# Reading the interface of a minibinder against a Moraxella ASCH protein

The target is an ASCH domain-containing protein from Moraxella.

Target sequence: MDISTLPHWSFGDNPQMANELVQLVLSGKKTATCTALAWHLAEPLPPVGSLQVITDGQNVPACVIQNTAQFIIRFDEVDETLAKKEGEGDLSLAYWRTVHQEFFEKFGVFDDKMWLIFEEFTVIEIL

Starting binder: NKLTEEERIQAVLDMADEVREAYGKPRLTQAQLEEILKKFQEFVKNPNATEEDLKKLKDSLIAMVLNN

Predicted starting complex, target first:
């Protein structure tokens, strides 16, 4: 498909993390992602059903995903099912909480009750 | 009566909790979420927003989720 007009972005906040997370998506392990609600009061997310290009850590397009669900949830309400869908580490809730607390603390926004936006997605094309 | 940007951001974060609790904590529909996020963004970006504007926004969003 023509991807030139679609949003392009990479997971994480550095090239190594972007490479690791996109490989989880390409292998089918990662089918969800989350972000802070506060950050989308300035930059809105695309709506459910929209297409997005995921790039690797060198900004090379790797796949096209389609959002299939979007909802808000508090950090401490994330359960094992959602943590598993994020596809990281041993897929456990404990691992998910450790790495995401560290991530949000790095940006100064972490609180156990902070609002997250969760998105679920499917890969529709590998690039 | 104008709210600062930080007050506007915090107010909509607090409102997300109130709106979901008014509905008895089911997930919002996708259409409700999209409308809420749009309204939150408009409110946060409005430098002239007041506490009265916040109250009107909250009342309208709660009414929207109760009328599903």
């Amino acid at each position: 498909m023509d991807i030139s007009t679609l949003p392009h972005w990479s997971f994480g906040d550095n090239p190594q993390m972007a490479n690791e997370l996109v490989q989880l998506v390409l292998s089918g392990k990662k089918t969800a992602t989350c972000t802070a609600l506060a950050w989308h009061l300035a930059e809105p997310l695309p709506p459910v059903g929209s297409l997005q290009v995921i790039t690797d850590g060198q900004n090379v397009p790797a796949c096209v995903i389609q959002n299939t669900a979007q909802f808000i949830i508090r950090f401490d309400e994330v359960d094992e099912t959602l943590a598993k869908k994020e596809g990281e580490g041993d897929l456990s809730l404990a691992y998910w909480r450790t790495v995401h607390q560290e991530f949000f603390e790095k940006f100064g926004v972490f609180d156990d009750k902070m609002w997250l936006i969760f998105e679920e997605f499917t890969v529709i094309e590998i690039l | 009566n104008k709210l600062t940007e930080e007050e506007r951001i915090q107010a909509v974060l607090d409102m997300a909790d109130e709106v979901r609790e008014a509905y008895g904590k089911p997930r919002l529909t996708q259409a409700q979420l999209e409308e809420i996020l749009k309204k939150f963004q408009e409110f946060v970006k409005n430098p002239n927003a007041t506490e009265e504007d916040l109250k009107k926004l909250k009342d309208s969003l709660i009414a929207m989720v109760l009328n599903n």

Every structure and binding effect described here is computed rather than measured.

## Helix 2 and the arginine on helix 1

The first variant swaps L to Q at position 33, where the binder's leucine rests against target F71. This swap is predicted to worsen binding greatly. No reliable placement on the target emerges, perhaps because a polar amide is a poor partner for an aromatic surface.

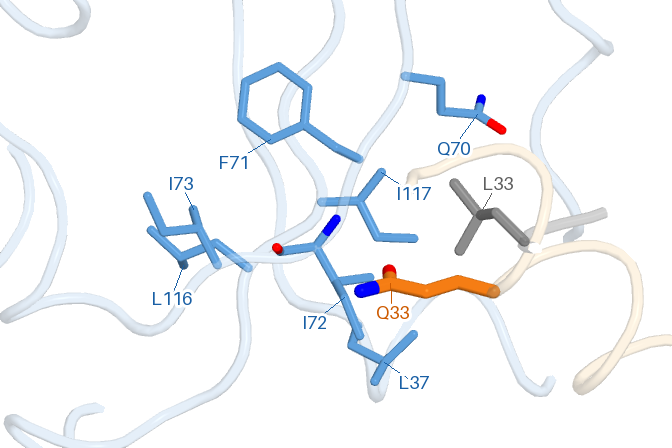
L to Q at position 33, overlaid on the earlier pose, with the old side chain gray, the new one orange and target residues including F71 blue. The close-ups each come from a single predicted structure, whose polar contacts are dashed; the discussion ignores those that don't recur across predictions.

Next comes R to I at position 20. The arginine touches target W115 and forms a salt bridge with target E77, but lies near the target's positive R74. The predicted outcome, against the starting design, is a wash. Isoleucine keeps the W115 contact, and losing an attraction and a repulsion together may roughly cancel. The swap is not kept.

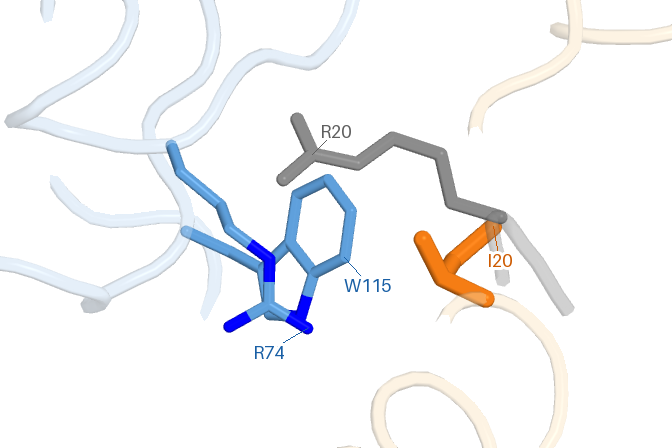
R to I at position 20 near target R74 and W115, with the old binder overlaid on the new pose.

Another variant swaps L to F at position 33, again replacing the leucine on target F71. Following this swap, the modelled complex is far more stable. Phenylalanine reaches target L45, Q70, F71 and I72, suggesting that its broad ring fills space leucine leaves open. This becomes the best design so far.

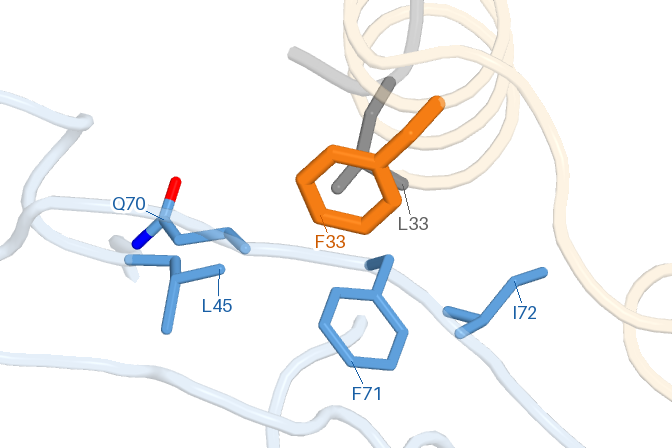
L to F at position 33, with target L45, Q70, F71 and I72.

Swapping Q to I at position 30 changes a residue lying against target V48. This variant is expected to bind far less tightly than the best design so far. Isoleucine only grazes V48, so the longer reach or polar tip of glutamine may matter.

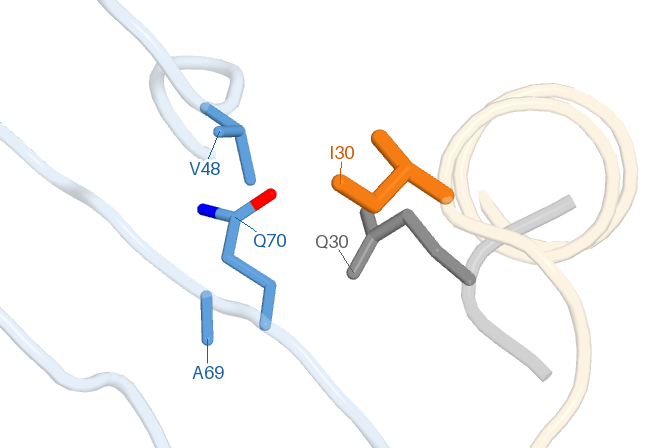
Q to I at position 30, with target V48, A69 and Q70.

The next variant combines Q to A at position 30, F to Q at position 33 and L to F at position 37. The old residues touch target V48, the F71 patch and L45, respectively. Per the model, recognition is probably severely impaired. No dependable bound structure results. Losing the ring is a plausible cause, though the swaps cannot be separated.

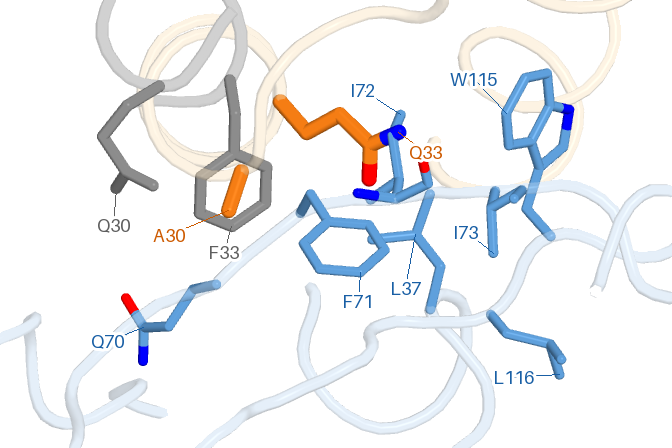
F to Q at position 33 and Q to A at position 30, overlaid on the earlier pose near target Q70, F71 and I72.

## Around target W115, L41 and F71

Consider A to V at position 16, R to Y at position 27 and V to Y at position 44, whose old residues meet target W115, F71 and L41, respectively. Together they are predicted to leave binding about the same. Those contacts persist, and the tyrosines add target I73 and A42. However, binder L13 and F40 lose target L41, which may offset the additions. These swaps are not kept.

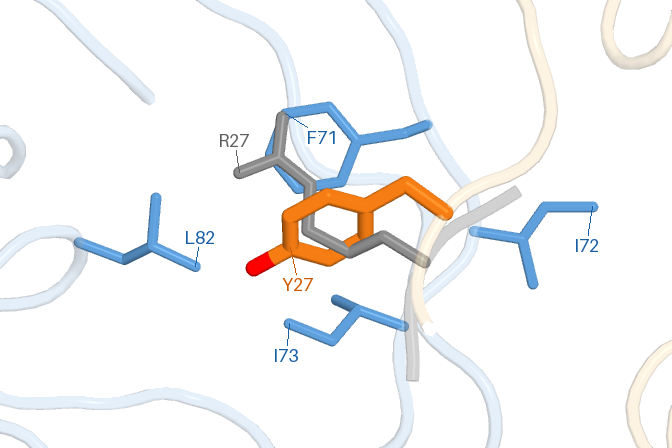
R to Y at position 27, with target F71, I72, I73 and L82.

Another variant makes D to P at position 17, L to F at position 37 and K to F at position 45. The aspartate forms a salt bridge with target R74 and a hydrogen bond with target W115, while the leucine and lysine touch target L45 and A42. The computed outcome is a large loss, with no trustworthy placement. Proline may disrupt helix 1, since it lacks a backbone amide hydrogen, and the new rings may crowd their neighbours.

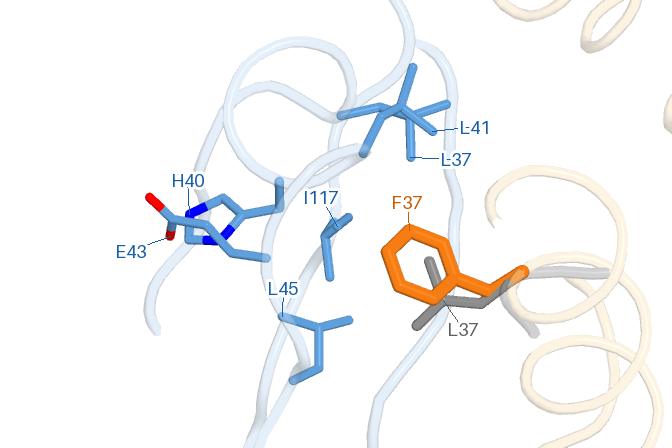
L to F at binder position 37, with target residues including L41, L45 and I117.

Next are L to W at position 13, F to L at position 33 and F to M at position 40. Binder L13 touches target L37, A38 and L41, binder F33 covers the target's F71 patch, and binder F40 meets target L41. Following these swaps, the predicted complex is much less stable, and its arrangement is uncertain. Giving up the ring at position 33 probably contributes, but the other swaps may too.

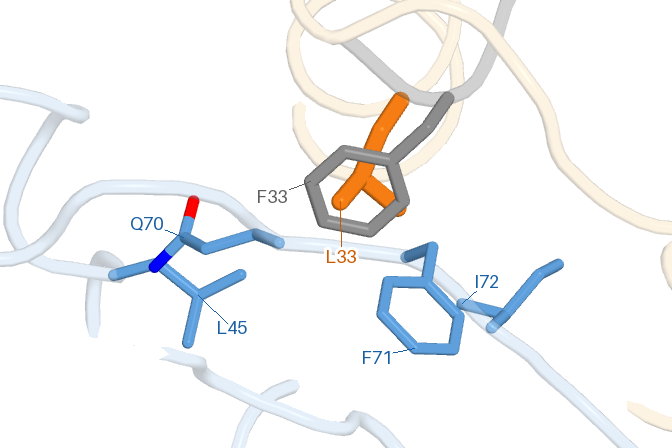
F to L at position 33, with target L45, Q70, F71 and I72.

Swapping A to K at position 16 replaces a methyl group resting on target W115. Taken alone, this variant is expected to bind far less tightly. Lysine contacts target M114 and W115, but binder D17 loses its bonds to target R74 and W115, and binder L13 leaves target L37. A long, charged side chain seems to disturb a site that accommodates valine.

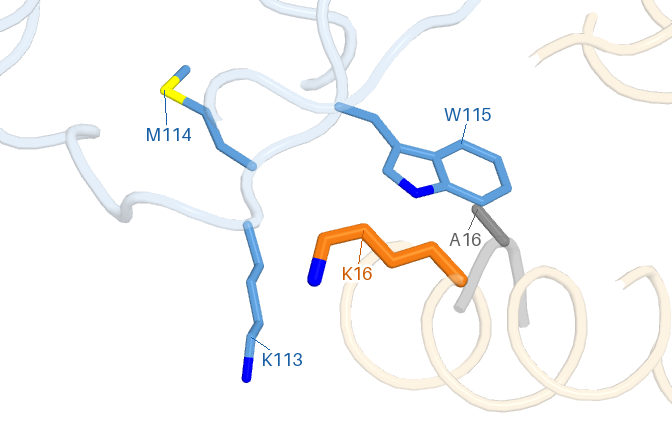
A to K at position 16, with target K113, M114 and W115.

The next variant has E to D at position 21, L to M at position 28 and F to N at position 33. The glutamate has no lasting target contact, the leucine touches target I72, and the phenylalanine covers the target's F71 patch. Per the model, recognition probably suffers greatly. No clear docking emerges, as with the other polar amides at position 33, although that swap is not isolated here.

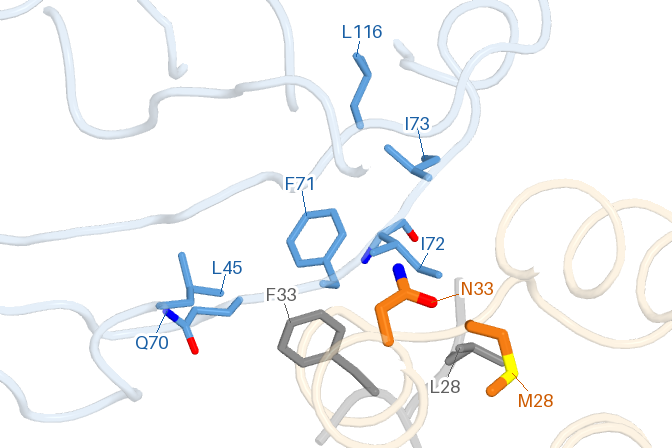
F to N at position 33 and L to M at position 28, overlaid on the earlier pose near target L45, F71 and I72.

Consider L to W at position 13, F to I at position 40 and V to F at position 44, all replacing residues that touch target L41. The combination is predicted to worsen binding sharply. Tryptophan meets target A38, M114 and W115 but not L41, isoleucine scarcely reaches L41, and phenylalanine touches target L41 and A42. Thinner coverage of that target leucine is a reasonable explanation.

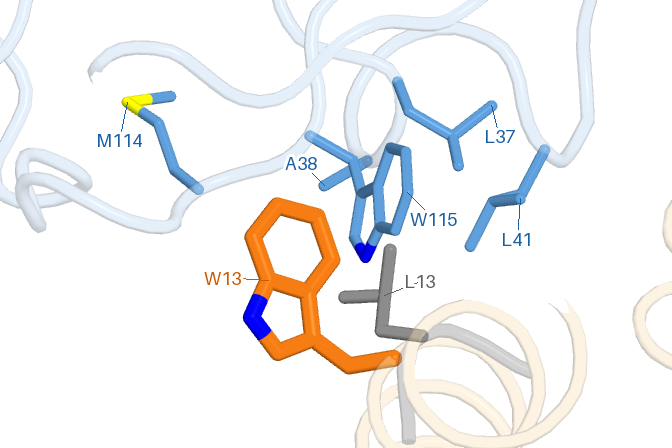
L to W at position 13, with target L37, A38, L41, M114 and W115.

Another variant combines K to P at position 25, F to M at position 40 and N to A at position 67. Of the old residues, only the phenylalanine steadily touches the target, at L41. The predicted outcome, against the best design so far, is a large gain, and all three swaps are carried forward.

Methionine keeps target L41, proline brushes target E77, and alanine makes no lasting contact. Elsewhere, binder E21 gains a salt bridge with target R74, and binder I9 and P26 reach target A38 and I72. Binder L13 and R27 let go of target A38 and F71. Proline may stiffen the loop, methionine may fit more flexibly, and alanine may steady helix 3, but none can be credited alone.

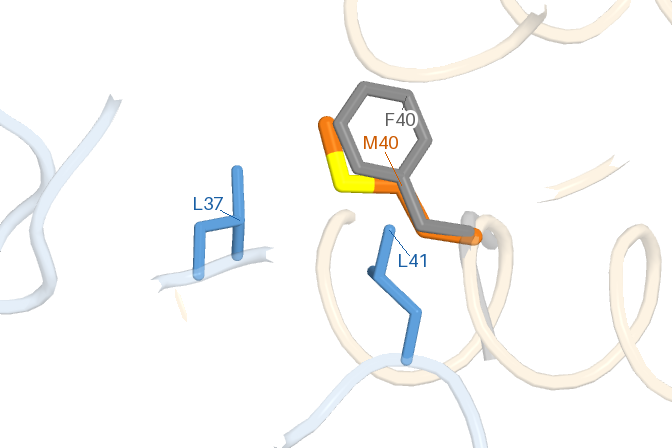
F to M at position 40, with target L37 and L41.

## Helix 1 and the target's R74 and E77

Next come E to N at position 5, R to P at position 20 and K to Q at position 45. The glutamate skims target A42, the lysine rests on it, and the arginine contacts target R74, E77 and W115. Following these swaps, the modelled complex is far less stable. None of the new residues holds a target contact, and binder E21 and P26 lose target R74 and I72. Proline may distort helix 1 and the adjoining loop.

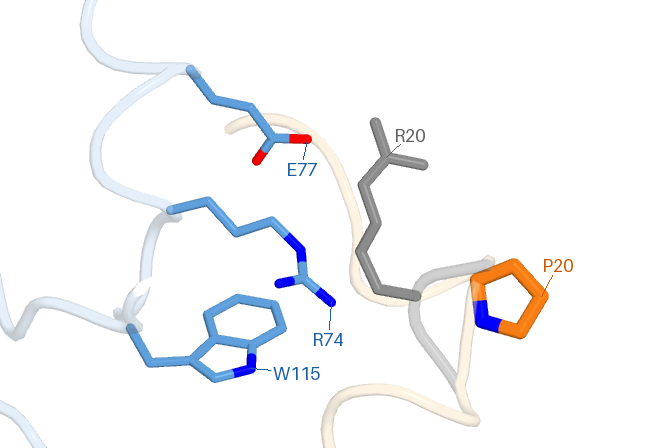
R to P at position 20, with target R74, E77 and W115.

The next variant makes D to L at position 17, E to H at position 21 and M to E at position 40. Both old acids pair with target R74, and the methionine lies on target L41. This variant is expected to bind much less tightly, and it has no convincing bound arrangement. Removing both salt bridges could be costly, as could placing a charge against leucine.

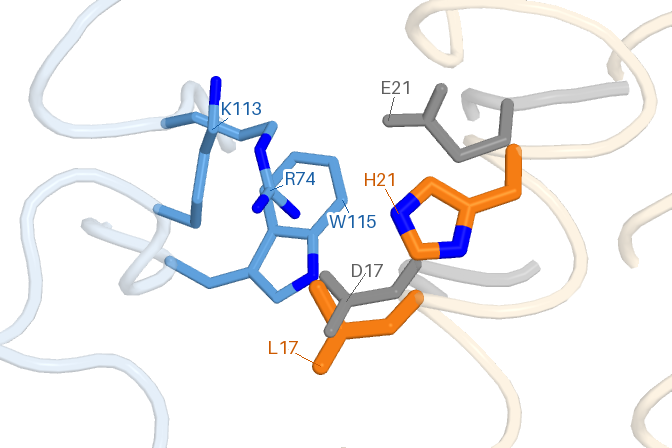
D to L at position 17 and E to H at position 21, with target R74, K113 and W115.

Swapping D to M at position 17 changes just the aspartate bonded to target R74 and W115. Per the model, recognition probably stays intact. Methionine lies along target R74, K113 and W115, so nonpolar contact may compensate for the polar bonds, especially with binder E21 still present. The best design so far keeps aspartate.

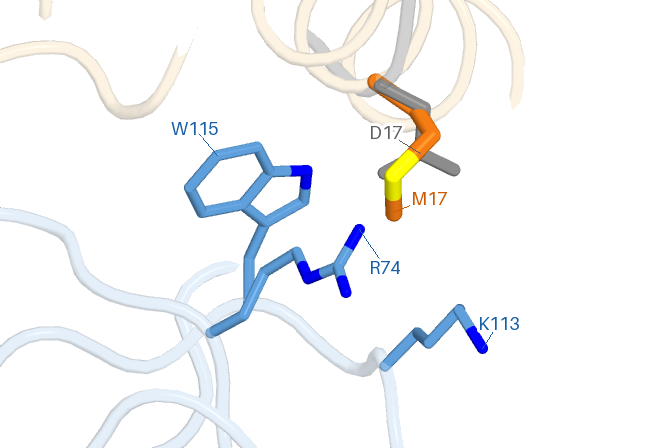
D to M at position 17, with target R74, K113 and W115.

Consider E to M at position 5, where glutamate only skims target A42. The swap is predicted to leave binding much as it is, and is not kept. Methionine also just skims A42, suggesting a peripheral position. Binder V44 loses its contact with target A42 at no apparent cost.

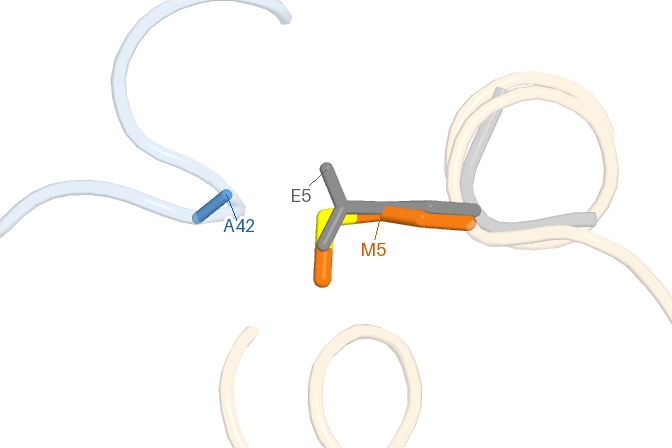
E to M at position 5, with target A42.

Another variant joins E to Q at position 5, A to L at position 16 and R to H at position 20. The old residues sit by target A42, on target W115, and among target R74, E77 and W115, respectively. The computed outcome is a wash, and the swaps are not kept. Glutamine and leucine preserve their predecessors' contacts. Histidine touches the same residues as arginine and hydrogen bonds to target E77, perhaps helping offset lost salt bridges, including that of binder E21.

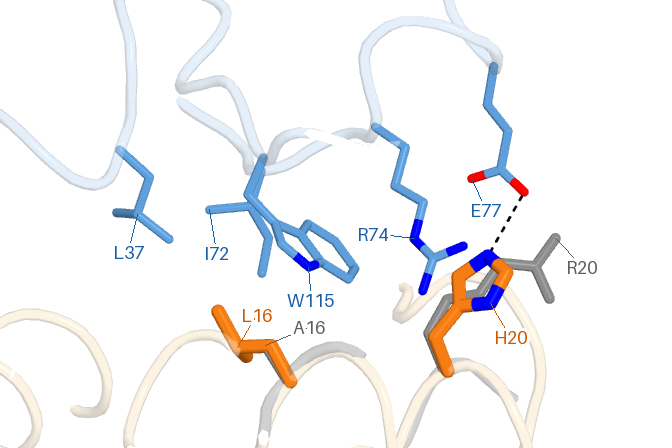
R to H at position 20 and A to L at position 16, with target residues including R74, E77 and W115.

Next are R to L at position 20, P to V at position 26 and V to I at position 44. The arginine meets target R74, E77 and W115, the proline target I72 and W115, and the valine target L41 and A42. Following these swaps, the predicted complex is much less stable. Leucine retains only W115, isoleucine only L41, and the new valine has no lasting contact. Since isoleucine at position 20 is tolerated in the starting design, the loop swap is a suspect, though an unproven one.

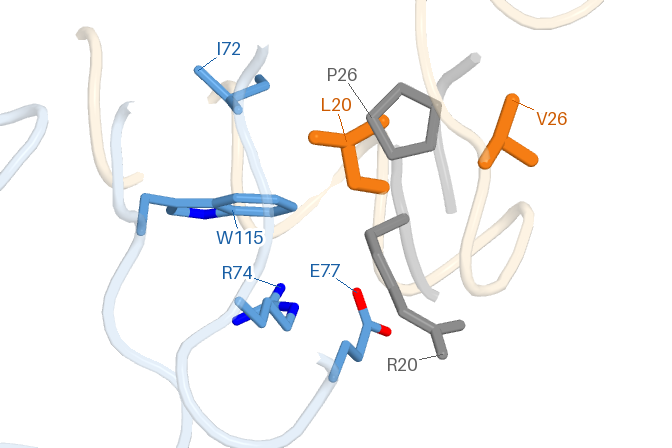
R to L at position 20 and P to V at position 26, with target I72, R74, E77 and W115.

Swapping L to W at position 13 replaces a leucine nestled among target L37, L41 and W115. Taken alone, this variant is expected to bind far less tightly than the best design so far. Tryptophan contacts target D111, M114 and W115 and leaves both target leucines, suggesting that it is too bulky for the original site.

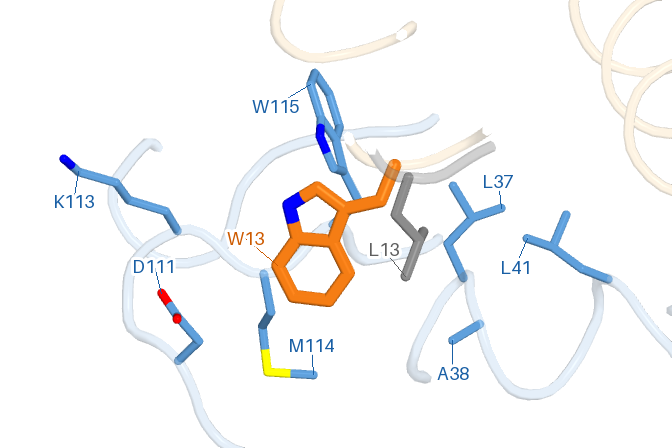
L to W at position 13, with target residues including L37, L41, D111, M114 and W115.

## The interface as a whole

The best design overall carries K to P at position 25, L to F at position 33, F to M at position 40 and N to A at position 67. It is predicted to bind far better than the starting design, with a confidently modelled interface.

Final binder: NKLTEEERIQAVLDMADEVREAYGPPRLTQAQFEEILKKMQEFVKNPNATEEDLKKLKDSLIAMVLAN

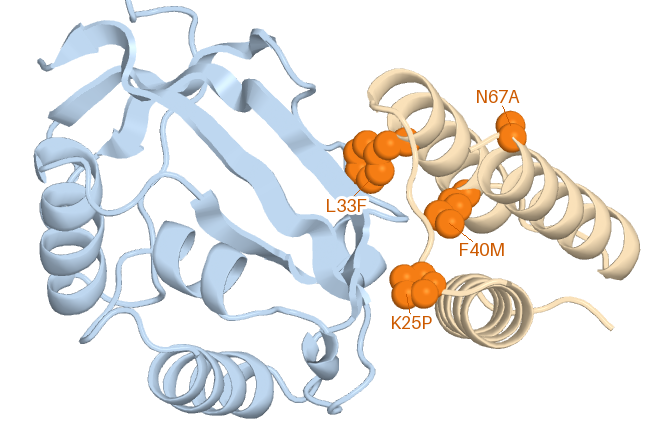
The whole final complex, with the target pale blue, the binder pale orange and side chains that differ from the start as orange spheres.

The predictions most clearly favor phenylalanine at binder position 33, spanning target L45, Q70, F71, I72 and I117. Nearby, they prefer glutamine to isoleucine at position 30, where it touches target V48 and hydrogen bonds to the backbone of target Q70. Around target L41, they favor the moderately sized nonpolar side chains of binder I9, V12, L13, M40 and V44.

Against target W115, they favor an uncharged residue at position 16. Target R74 appears to want an acidic partner, although position 17 accepts methionine while binder E21 remains. Positions 5 and 20 allow some variety. Prolines at loop positions 25 and 26 belong to the favored design, on evidence from combined swaps only.

The predictions disfavor polar amides at position 33, tryptophan at position 13 and lysine at position 16. More tentatively, they argue against proline within helix 1, phenylalanine at position 37 and a negative charge at position 40.